# Side-chain swaps in a nanobody against a Paracoccus BLUF domain protein

The target is a BLUF domain-containing protein from Paracoccus.

Target sequence: MYLRPNGQSARRDRQMNTQAGTLRASTAGQLVSVLYRSHALLSRDAFEASGAPAQFAANNRLRGITGYLHIEDGMFYQHLEGEAGAIGPLWNAIAADPRHRDVTEIGGGAIATRRFDRWAMGYNASDHRSLFDWTARSGLSLKGRHYAQVLTAFLEYASAGARVPA

Starting nanobody, numbered sequentially along the chain: QVQLQESGGGLVQPGGSLRLSCAASGRTISNYAMSWFRQAPGKEREFVAVALRGGRLTFYADSVQGRFTVSRDDAKNTVYLQMNSLKPEDTAVYYCAIAILEPGGDLYDYWGQGTQVTVSS

The predicted pose of the binder on its target:
Amino acid sequence: MYLRPNGQSARRDRQMNTQAGTLRASTAGQLVSVLYRSHALLSRDAFEASGAPAQFAANNRLRGITGYLHIEDGMFYQHLEGEAGAIGPLWNAIAADPRHRDVTEIGGGAIATRRFDRWAMGYNASDHRSLFDWTARSGLSLKGRHYAQVLTAFLEYASAGARVPA
Amino acid sequence: QVQLQESGGGLVQPGGSLRLSCAASGRTISNYAMSWFRQAPGKEREFVAVALRGGRLTFYADSVQGRFTVSRDDAKNTVYLQMNSLKPEDTAVYYCAIAILEPGGDLYDYWGQGTQVTVSS
């Protein structure tokens, strides 16, 4: 039996989806990642005080999504991993979130394994790990065709407390 | 509020091709991910493909990777599923879905009525 297809008020549509909940959809598919940046519209302290990290983690756990979020100099940088069917709804939510603007997709695609499987939503707990300091010390560039790979490597470093790459 | 209408289903022999369309009305889809799901008799509805906003990133279920291509034409408010090298296990009702992700809701809020695809000798 079909779920209700029509656009109705959020409450009516929610109720119809709930009533059809026994007709559940599987999101199983290839494992994928999306990497983005955006202009933050609040400070890191305000972001943490809002409860957003816990809220994001709870939502991501329910949806099988892992990742890491870095905040620096008024920018969000985030790597997200999950099954392809779950990433769509998350991307819509990210694009609509009022805590940032100018959401810019840096990269994405199929991945073989998760890089951040310890976190439903990790975030930088310390101001000591700077993307720009790290790239300067490492001789890496955030320009050109390797930008996504360099940013991902930094997010791994930030998440693990790893040594500065040689 | 959005209404989704699939079309393009039918009977096809193994190895054949079909192209499904999903026309949206009531809302512009350009800022939303659009997905295809399918449901065979007695099975749960399963994910097939998603086109993220702008159509630059697309992802697929493992069972259809390399055979199906999802695309979108935001000017026509329509999403497509090109299905090549069809197999009997692709037999299902195919649905398009949009995730607006309203508070307290499921991953996908709105669904089309479905179109039947039958792959048979």

All structures and binding changes described here are computational predictions, not experimental observations.

## Trial 1: F59→M

Swapping F59→M in the binder's CDR2 is disfavored by the calculation. F59 rests against the target's strand residues V32, V34 and G109 and helix residue A84. Methionine keeps V32 and A84 and reaches I87, but gives up V34 and G109 as the binder shifts. A flexible chain probably covers this nonpolar patch less well than a flat ring. The starting design remains the template, the best design so far, on which each trial builds.

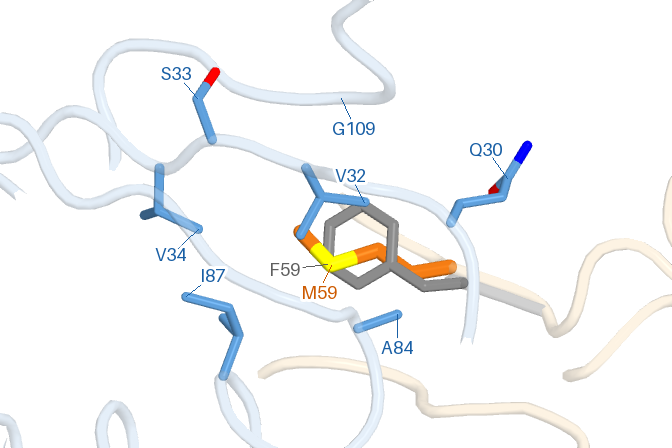
F59→M near target V32, V34, A84 and I87, with the old side chain in gray, the new one in orange and target residues in blue. The close-ups each come from a single predicted structure, whose polar contacts are dashed; the description keeps to bonds found in a majority of the models.

## Trial 2: Y32→S and F59→Y

With Y32→S in CDR1 and F59→Y in CDR2, predicted affinity decreases sharply. The calculation finds no reliable binding pose. Serine removes the ring that lies against target N92, while tyrosine brings a hydroxyl to the nonpolar patch under position 59. Either could be responsible, and neither is kept.

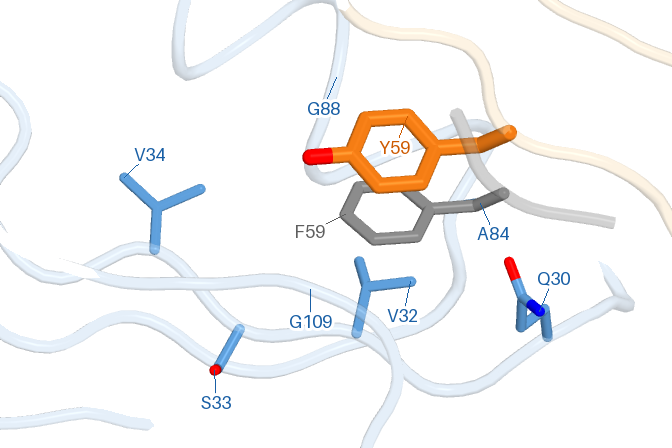
F59→Y with target V32, V34, A84 and G109.

## Trial 3: G104→E

The CDR3 swap G104→E scores above the template. Glycine has no stable contact, and glutamate only grazes target Q55 and R63. In the shifted pose, the binder's P103 gains a backbone hydrogen bond to R63, while its R53 leaves target W91 and A95 and its L101 leaves A93. A negative charge near R63 may help, as may a less flexible loop. E104 joins the template.

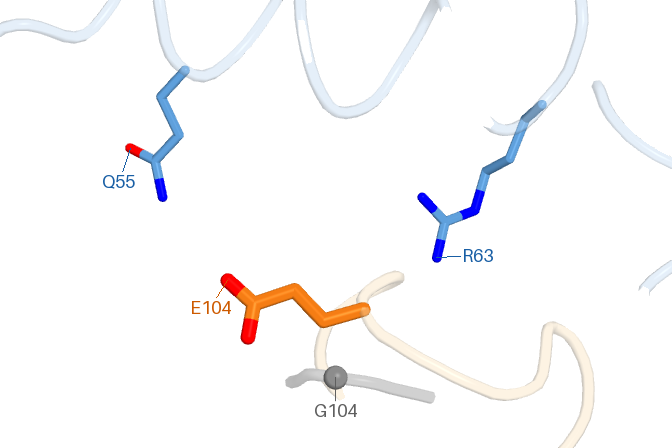
G104→E with target Q55 and R63.

## Trial 4: N31→D and L52→F

Combining N31→D in CDR1 with L52→F in CDR2 is expected to give a weaker binder. Position 31 only skims the target before and after. L52 sits against the target's helix residues I87 and W91, and phenylalanine adds V34 and G88. However, the binder's L57 and F59 both lose V34, so the larger ring may be displacing its neighbors. The new charge at 31 could also contribute. The template is unchanged.

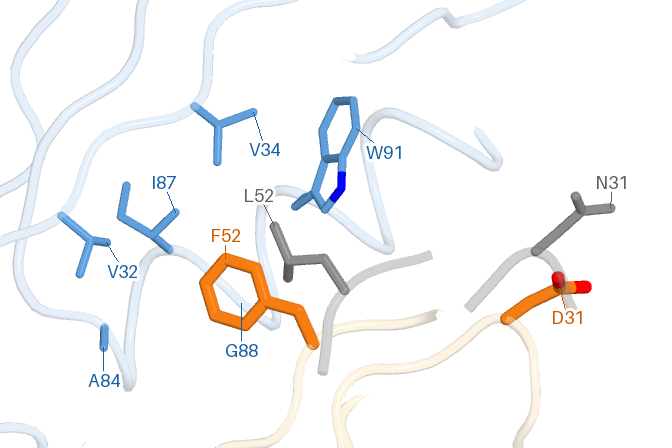
The L52→F and N31→D variant, with target V34, I87, G88 and W91.

## Trial 5: F59→L

F59→L, in CDR2, scores far below the template. The ring's packing against target V32, V34, A84 and G109 gives way to a complex that cannot be modelled with confidence. Leucine is nonpolar too, so this result and the methionine one suggest that the patch needs phenylalanine's size and shape. F59 stays.

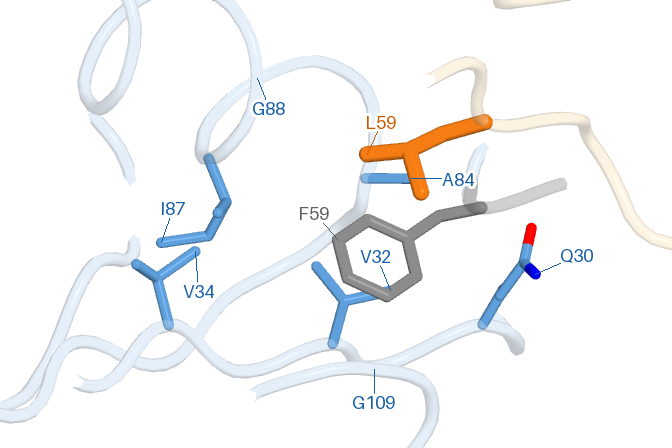
F59→L with target V32, V34, A84 and G109.

## Trial 6: L101→F and D109→P

The CDR3 pair L101→F and D109→P is strongly disfavored by the calculation. L101 has no stable contact in this template, whereas phenylalanine meets target N59, R63, P89 and A93. Proline loses D109's marginal contact with target R4, and the binder's P103 loses its hydrogen bond to R63. Proline may distort the loop or the ring may push it aside, so added contacts are no guarantee of improvement. Both swaps are dropped.

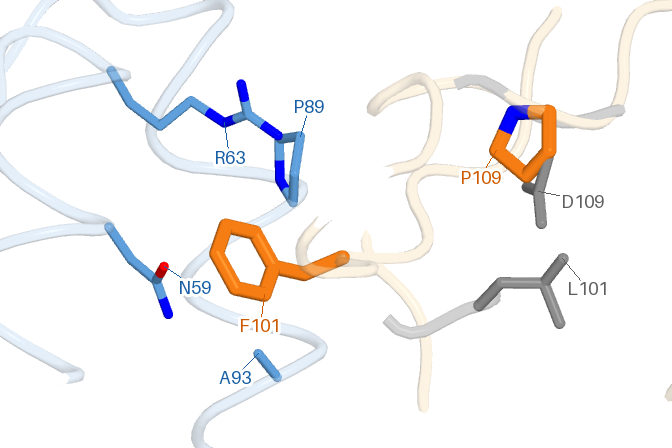
L101→F and D109→P with target N59, R63, P89 and A93, the old binder overlaid on the new pose.

## Trial 7: Y110→H

Predicted affinity decreases with Y110→H in CDR3. Neither side chain has a lasting contact with the target, and the shifted pose even brings the binder's L101 onto target P89. The contacts do not explain the loss. Y110 is retained.

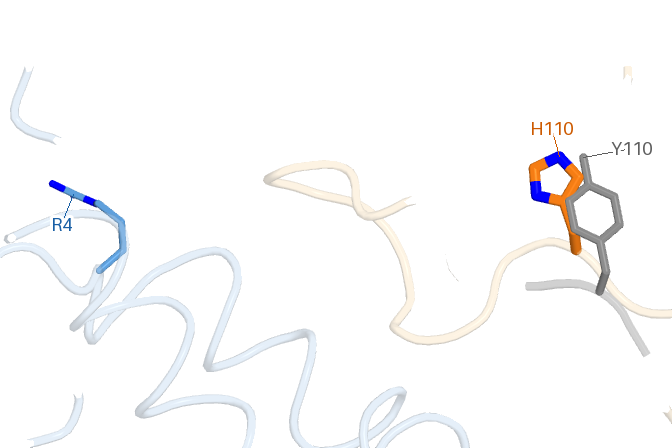
Y110→H with target R4.

## Trial 8: Y108→K

Y108→K, also in CDR3, is expected to make a stronger binder. Tyrosine hydrogen-bonds to the backbone of target G85 and lies against P89, while lysine finds no stable partner. The binder's P103 and L107 let go of target R63, but L101 now reaches A96 and L107 reaches A93. The benefit may come from the loop resettling along this helix. K108 is carried forward.

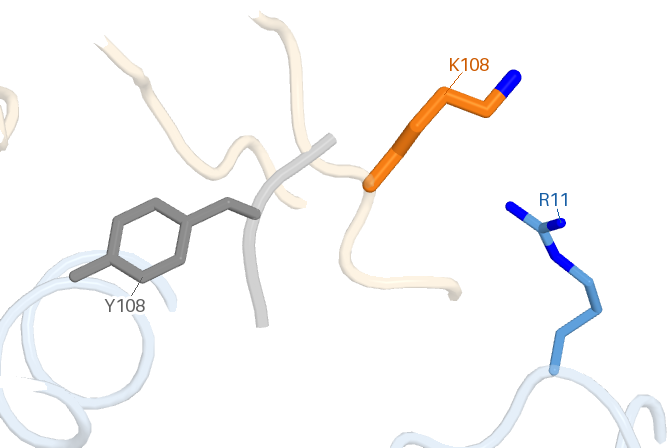
Y108→K with target R11, the old binder overlaid on the new pose.

## Trial 9: L107→V

The CDR3 swap L107→V scores below the template. Leucine touches target P89 and A93, and valine holds neither. Being a carbon shorter, it probably cannot reach the nonpolar helix surface. The template keeps L107.

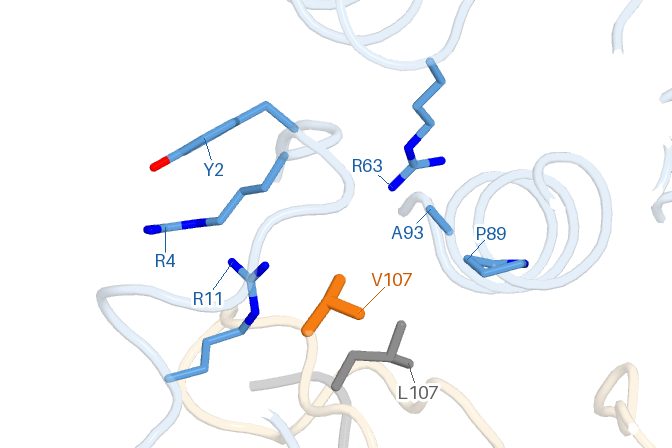
L107→V with target R63, P89 and A93.

## Trial 10: R53→W and D109→S

Together, R53→W in CDR2 and D109→S in CDR3 are favored by the calculation. In the template, R53 forms a salt bridge with target E105 and a hydrogen bond to the backbone of V103. W53 instead lies against W91, A95 and V103, with a backbone hydrogen bond to W91. Position 109 goes from no stable contact to brushing target A20, and the binder's L57 leaves G107.

Burying a large ring plausibly outweighs losing a salt bridge, but the two swaps are not tested separately. Both enter the template.

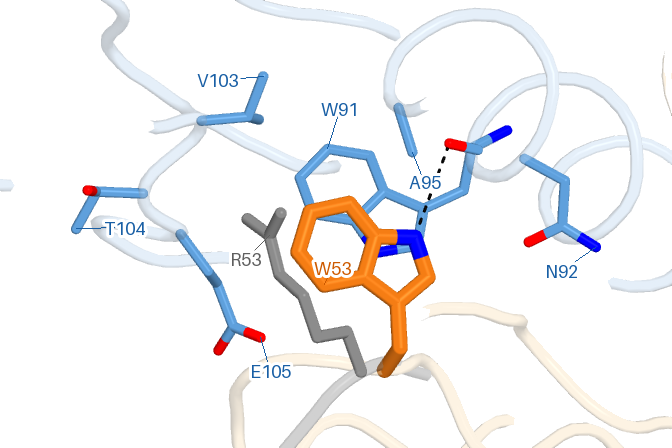
R53→W with target W91, A95, V103 and E105.

## Trial 11: L52→N

L52→N in CDR2 brings a large decrease in predicted affinity. Leucine nestles against target I87 and W91, whereas the asparagine variant has no dependable pose. A small polar amide is likely a poor match for these hydrophobic side chains, which offer little to replace the water it must shed. L52 stays.

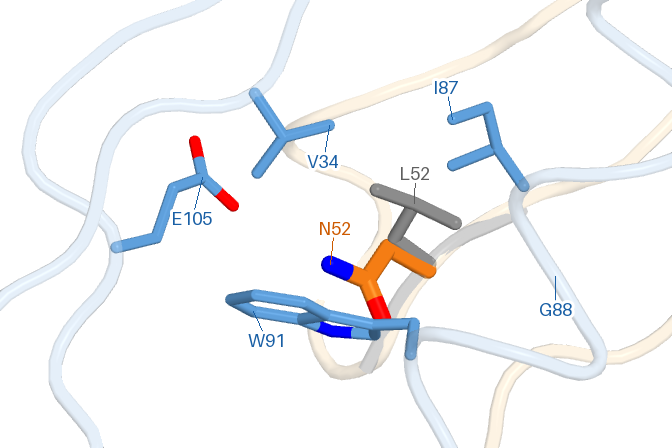
L52→N with target I87 and W91, the variant overlaid on the earlier design's pose.

## Trial 12: L52→Q and Y110→L

The variant with L52→Q in CDR2 and Y110→L in CDR3 is expected to be a much weaker binder. No convincing pose emerges. Glutamine again offers an amide in place of the leucine against target I87 and W91, echoing the asparagine result. Y110 has no firm target contact to lose, but its replacement may still matter. Neither swap is adopted.

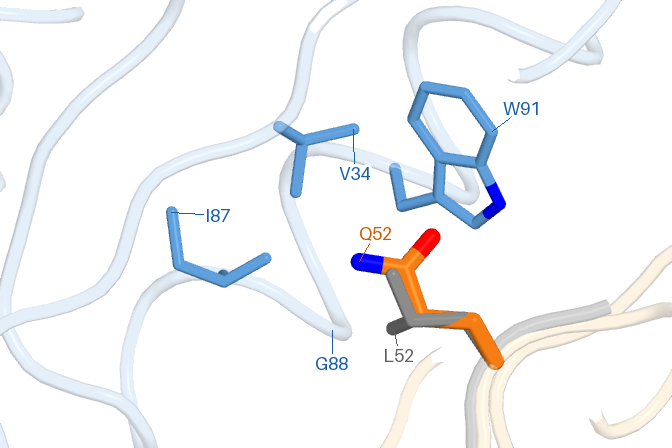
L52→Q with target I87 and W91, the variant overlaid on the earlier design's pose.

## Trial 13: L52→I

L52→I, in CDR2, scores about level with the template. Isoleucine keeps target I87 but loses W91. The binder's W53 gives up A95, V103 and its hydrogen bond to W91, settling against target V34, E105 and G107. A nonpolar side chain of leucine's size seems acceptable here even when the packing rearranges. The template keeps leucine.

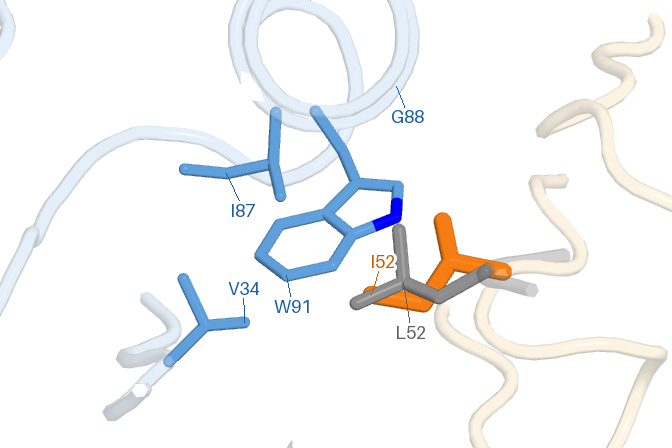
L52→I with target V34, I87 and W91.

## Trial 14: Y32→N and F59→W

The calculation strongly disfavors Y32→N in CDR1 paired with F59→W in CDR2. Asparagine only grazes target N92, where tyrosine packs. Tryptophan keeps all of F59's partners, now including I87, and adds S33. The binder's R56 gains a salt bridge with target E105, but L52 loses I87, L57 loses V34 and W53 loses its hydrogen bond to W91. The bulkier ring may pry CDR2 loose, though losing Y32 could matter as much. Both swaps are discarded.

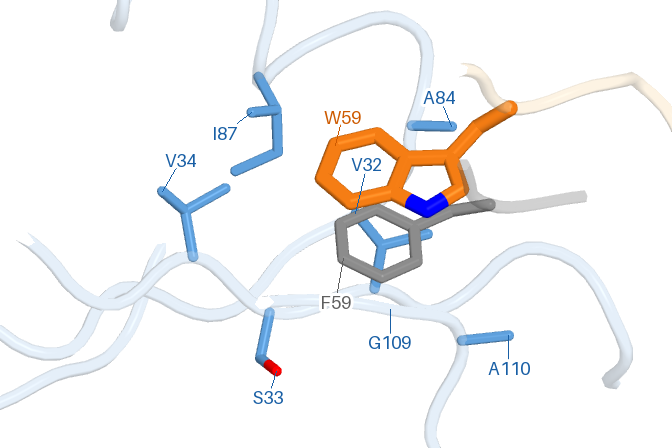
F59→W with target V32, S33, V34, A84 and I87.

## Trial 15: G54→P and L101→M

Predicted affinity is essentially unchanged by G54→P in CDR2 with L101→M in CDR3. Glycine merely skims target E105, while proline packs against W91 and V103 and makes a backbone hydrogen bond to W91. Methionine adds target A93 to leucine's A96, and the binder's R56 gains a backbone hydrogen bond to E105. But W53 loses its packing on W91, A95 and V103, so gains and losses may cancel. The template stands.

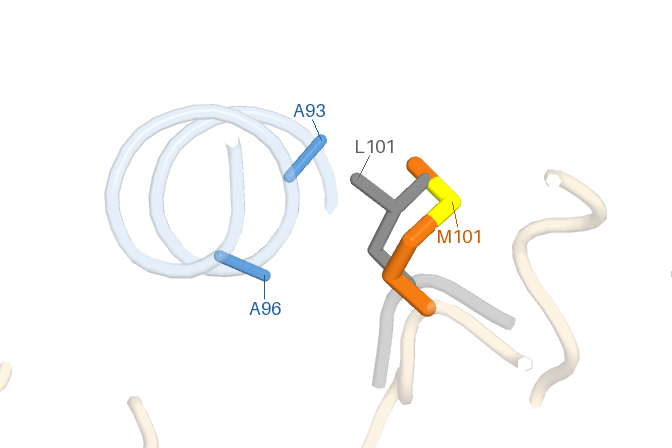
L101→M with target A93 and A96.

## Trial 16: S109→W

The CDR3 swap S109→W is neither favored nor disfavored by the calculation. Serine just brushes target A20, whereas tryptophan reaches M1, Y2 and P89. M1 and Y2 lie at the very end of the chain, which may be too mobile to reward packing. S109 is kept.

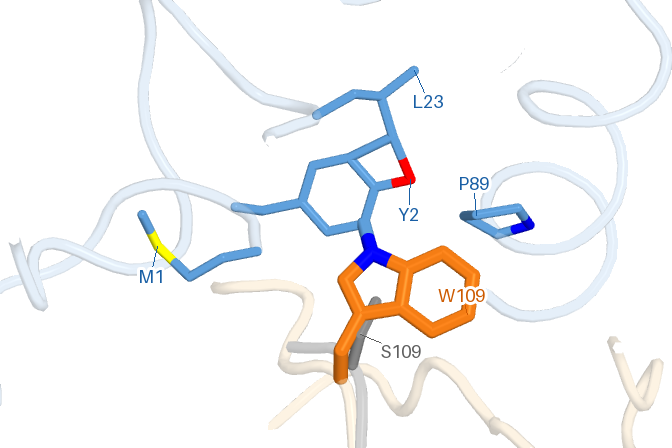
S109→W with target M1, Y2 and P89.

## Trial 17: Y110→F

With Y110→F in CDR3, the design is expected to bind about as well as the template. Tyrosine has no stable contact, and phenylalanine only grazes target Q19, which the binder's framework residue W111 now packs against. The hydroxyl appears dispensable, but removing it brings no gain, so Y110 remains.

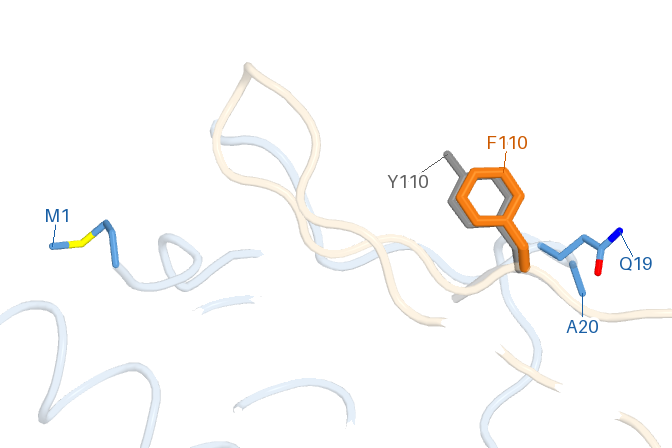
Y110→F with target Q19 and A20.

## Trial 18: G55→R

G55→R in CDR2 scores on a par with the template. Glycine hardly meets target E105, while arginine packs against it and forms a salt bridge and a backbone hydrogen bond. As the pose shifts, the binder's F59 gains target Q30 and A110 and its Q65 gains Q30, but L52 loses I87 and L57 loses V34 and E105. The new interactions seem only to offset the lost packing. The swap is not kept.

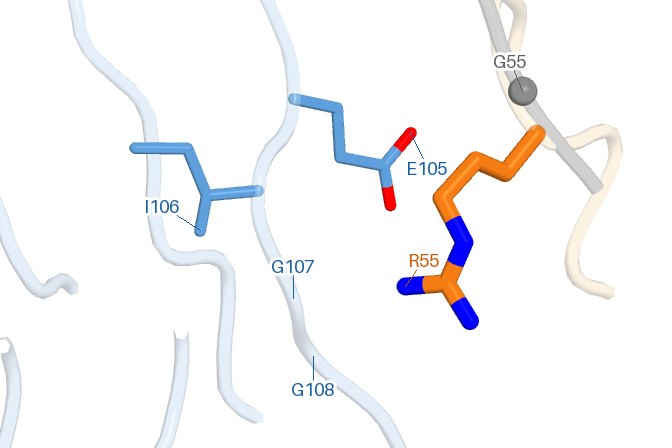
G55→R with target E105, I106 and G107.

## The resulting design

The best design is the one from trial 10, carrying R53→W, G104→E, Y108→K and D109→S. It is expected to be a much stronger binder than the starting nanobody, and its interface is modelled with confidence.

Final sequence: QVQLQESGGGLVQPGGSLRLSCAASGRTISNYAMSWFRQAPGKEREFVAVALWGGRLTFYADSVQGRFTVSRDDAKNTVYLQMNSLKPEDTAVYYCAIAILEPEGDLKSYWGQGTQVTVSS

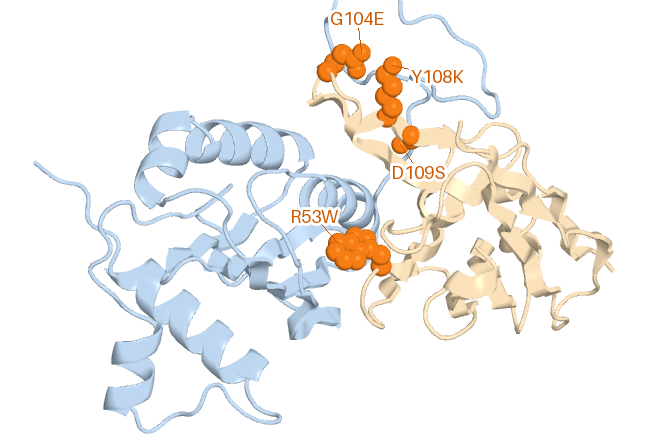
The whole final complex, with the target in pale blue, the binder in pale orange and side chains that differ from the start as orange spheres.

## What this target wants from a binder

The predictions favor closely fitted nonpolar side chains in CDR2. Phenylalanine suits binder position 59, over target V32, V34, A84, I87 and G109. Position 52 takes leucine or isoleucine against I87. Tryptophan at 53, introduced along with serine at 109, covers target W91, A95 and V103.

In CDR3, the predictions favor leucine at 107, long enough to reach target P89 and A93. Glutamate at 104 and lysine at 108 are favored too, perhaps through loop positioning, although K108 does touch target A20 in the final model. Position 110 accepts tyrosine or phenylalanine.

Other supports in the model are never varied alone, if at all. The binder's Y32, A33 and A99 meet target N92, L57 lies along the target's strands, and framework residues R45, F47 and Y60 make backbone hydrogen bonds with the loop containing S26 and Q30.

The calculations argue against amides at 52, aliphatic replacements at 59, valine at 107 and histidine at 110. Larger rings at 52, 59 and 101, replacements of Y32 and proline at 109 are suspect, though each appears only in a paired swap. An added contact or salt bridge brings little predicted benefit when it costs the packing already in place.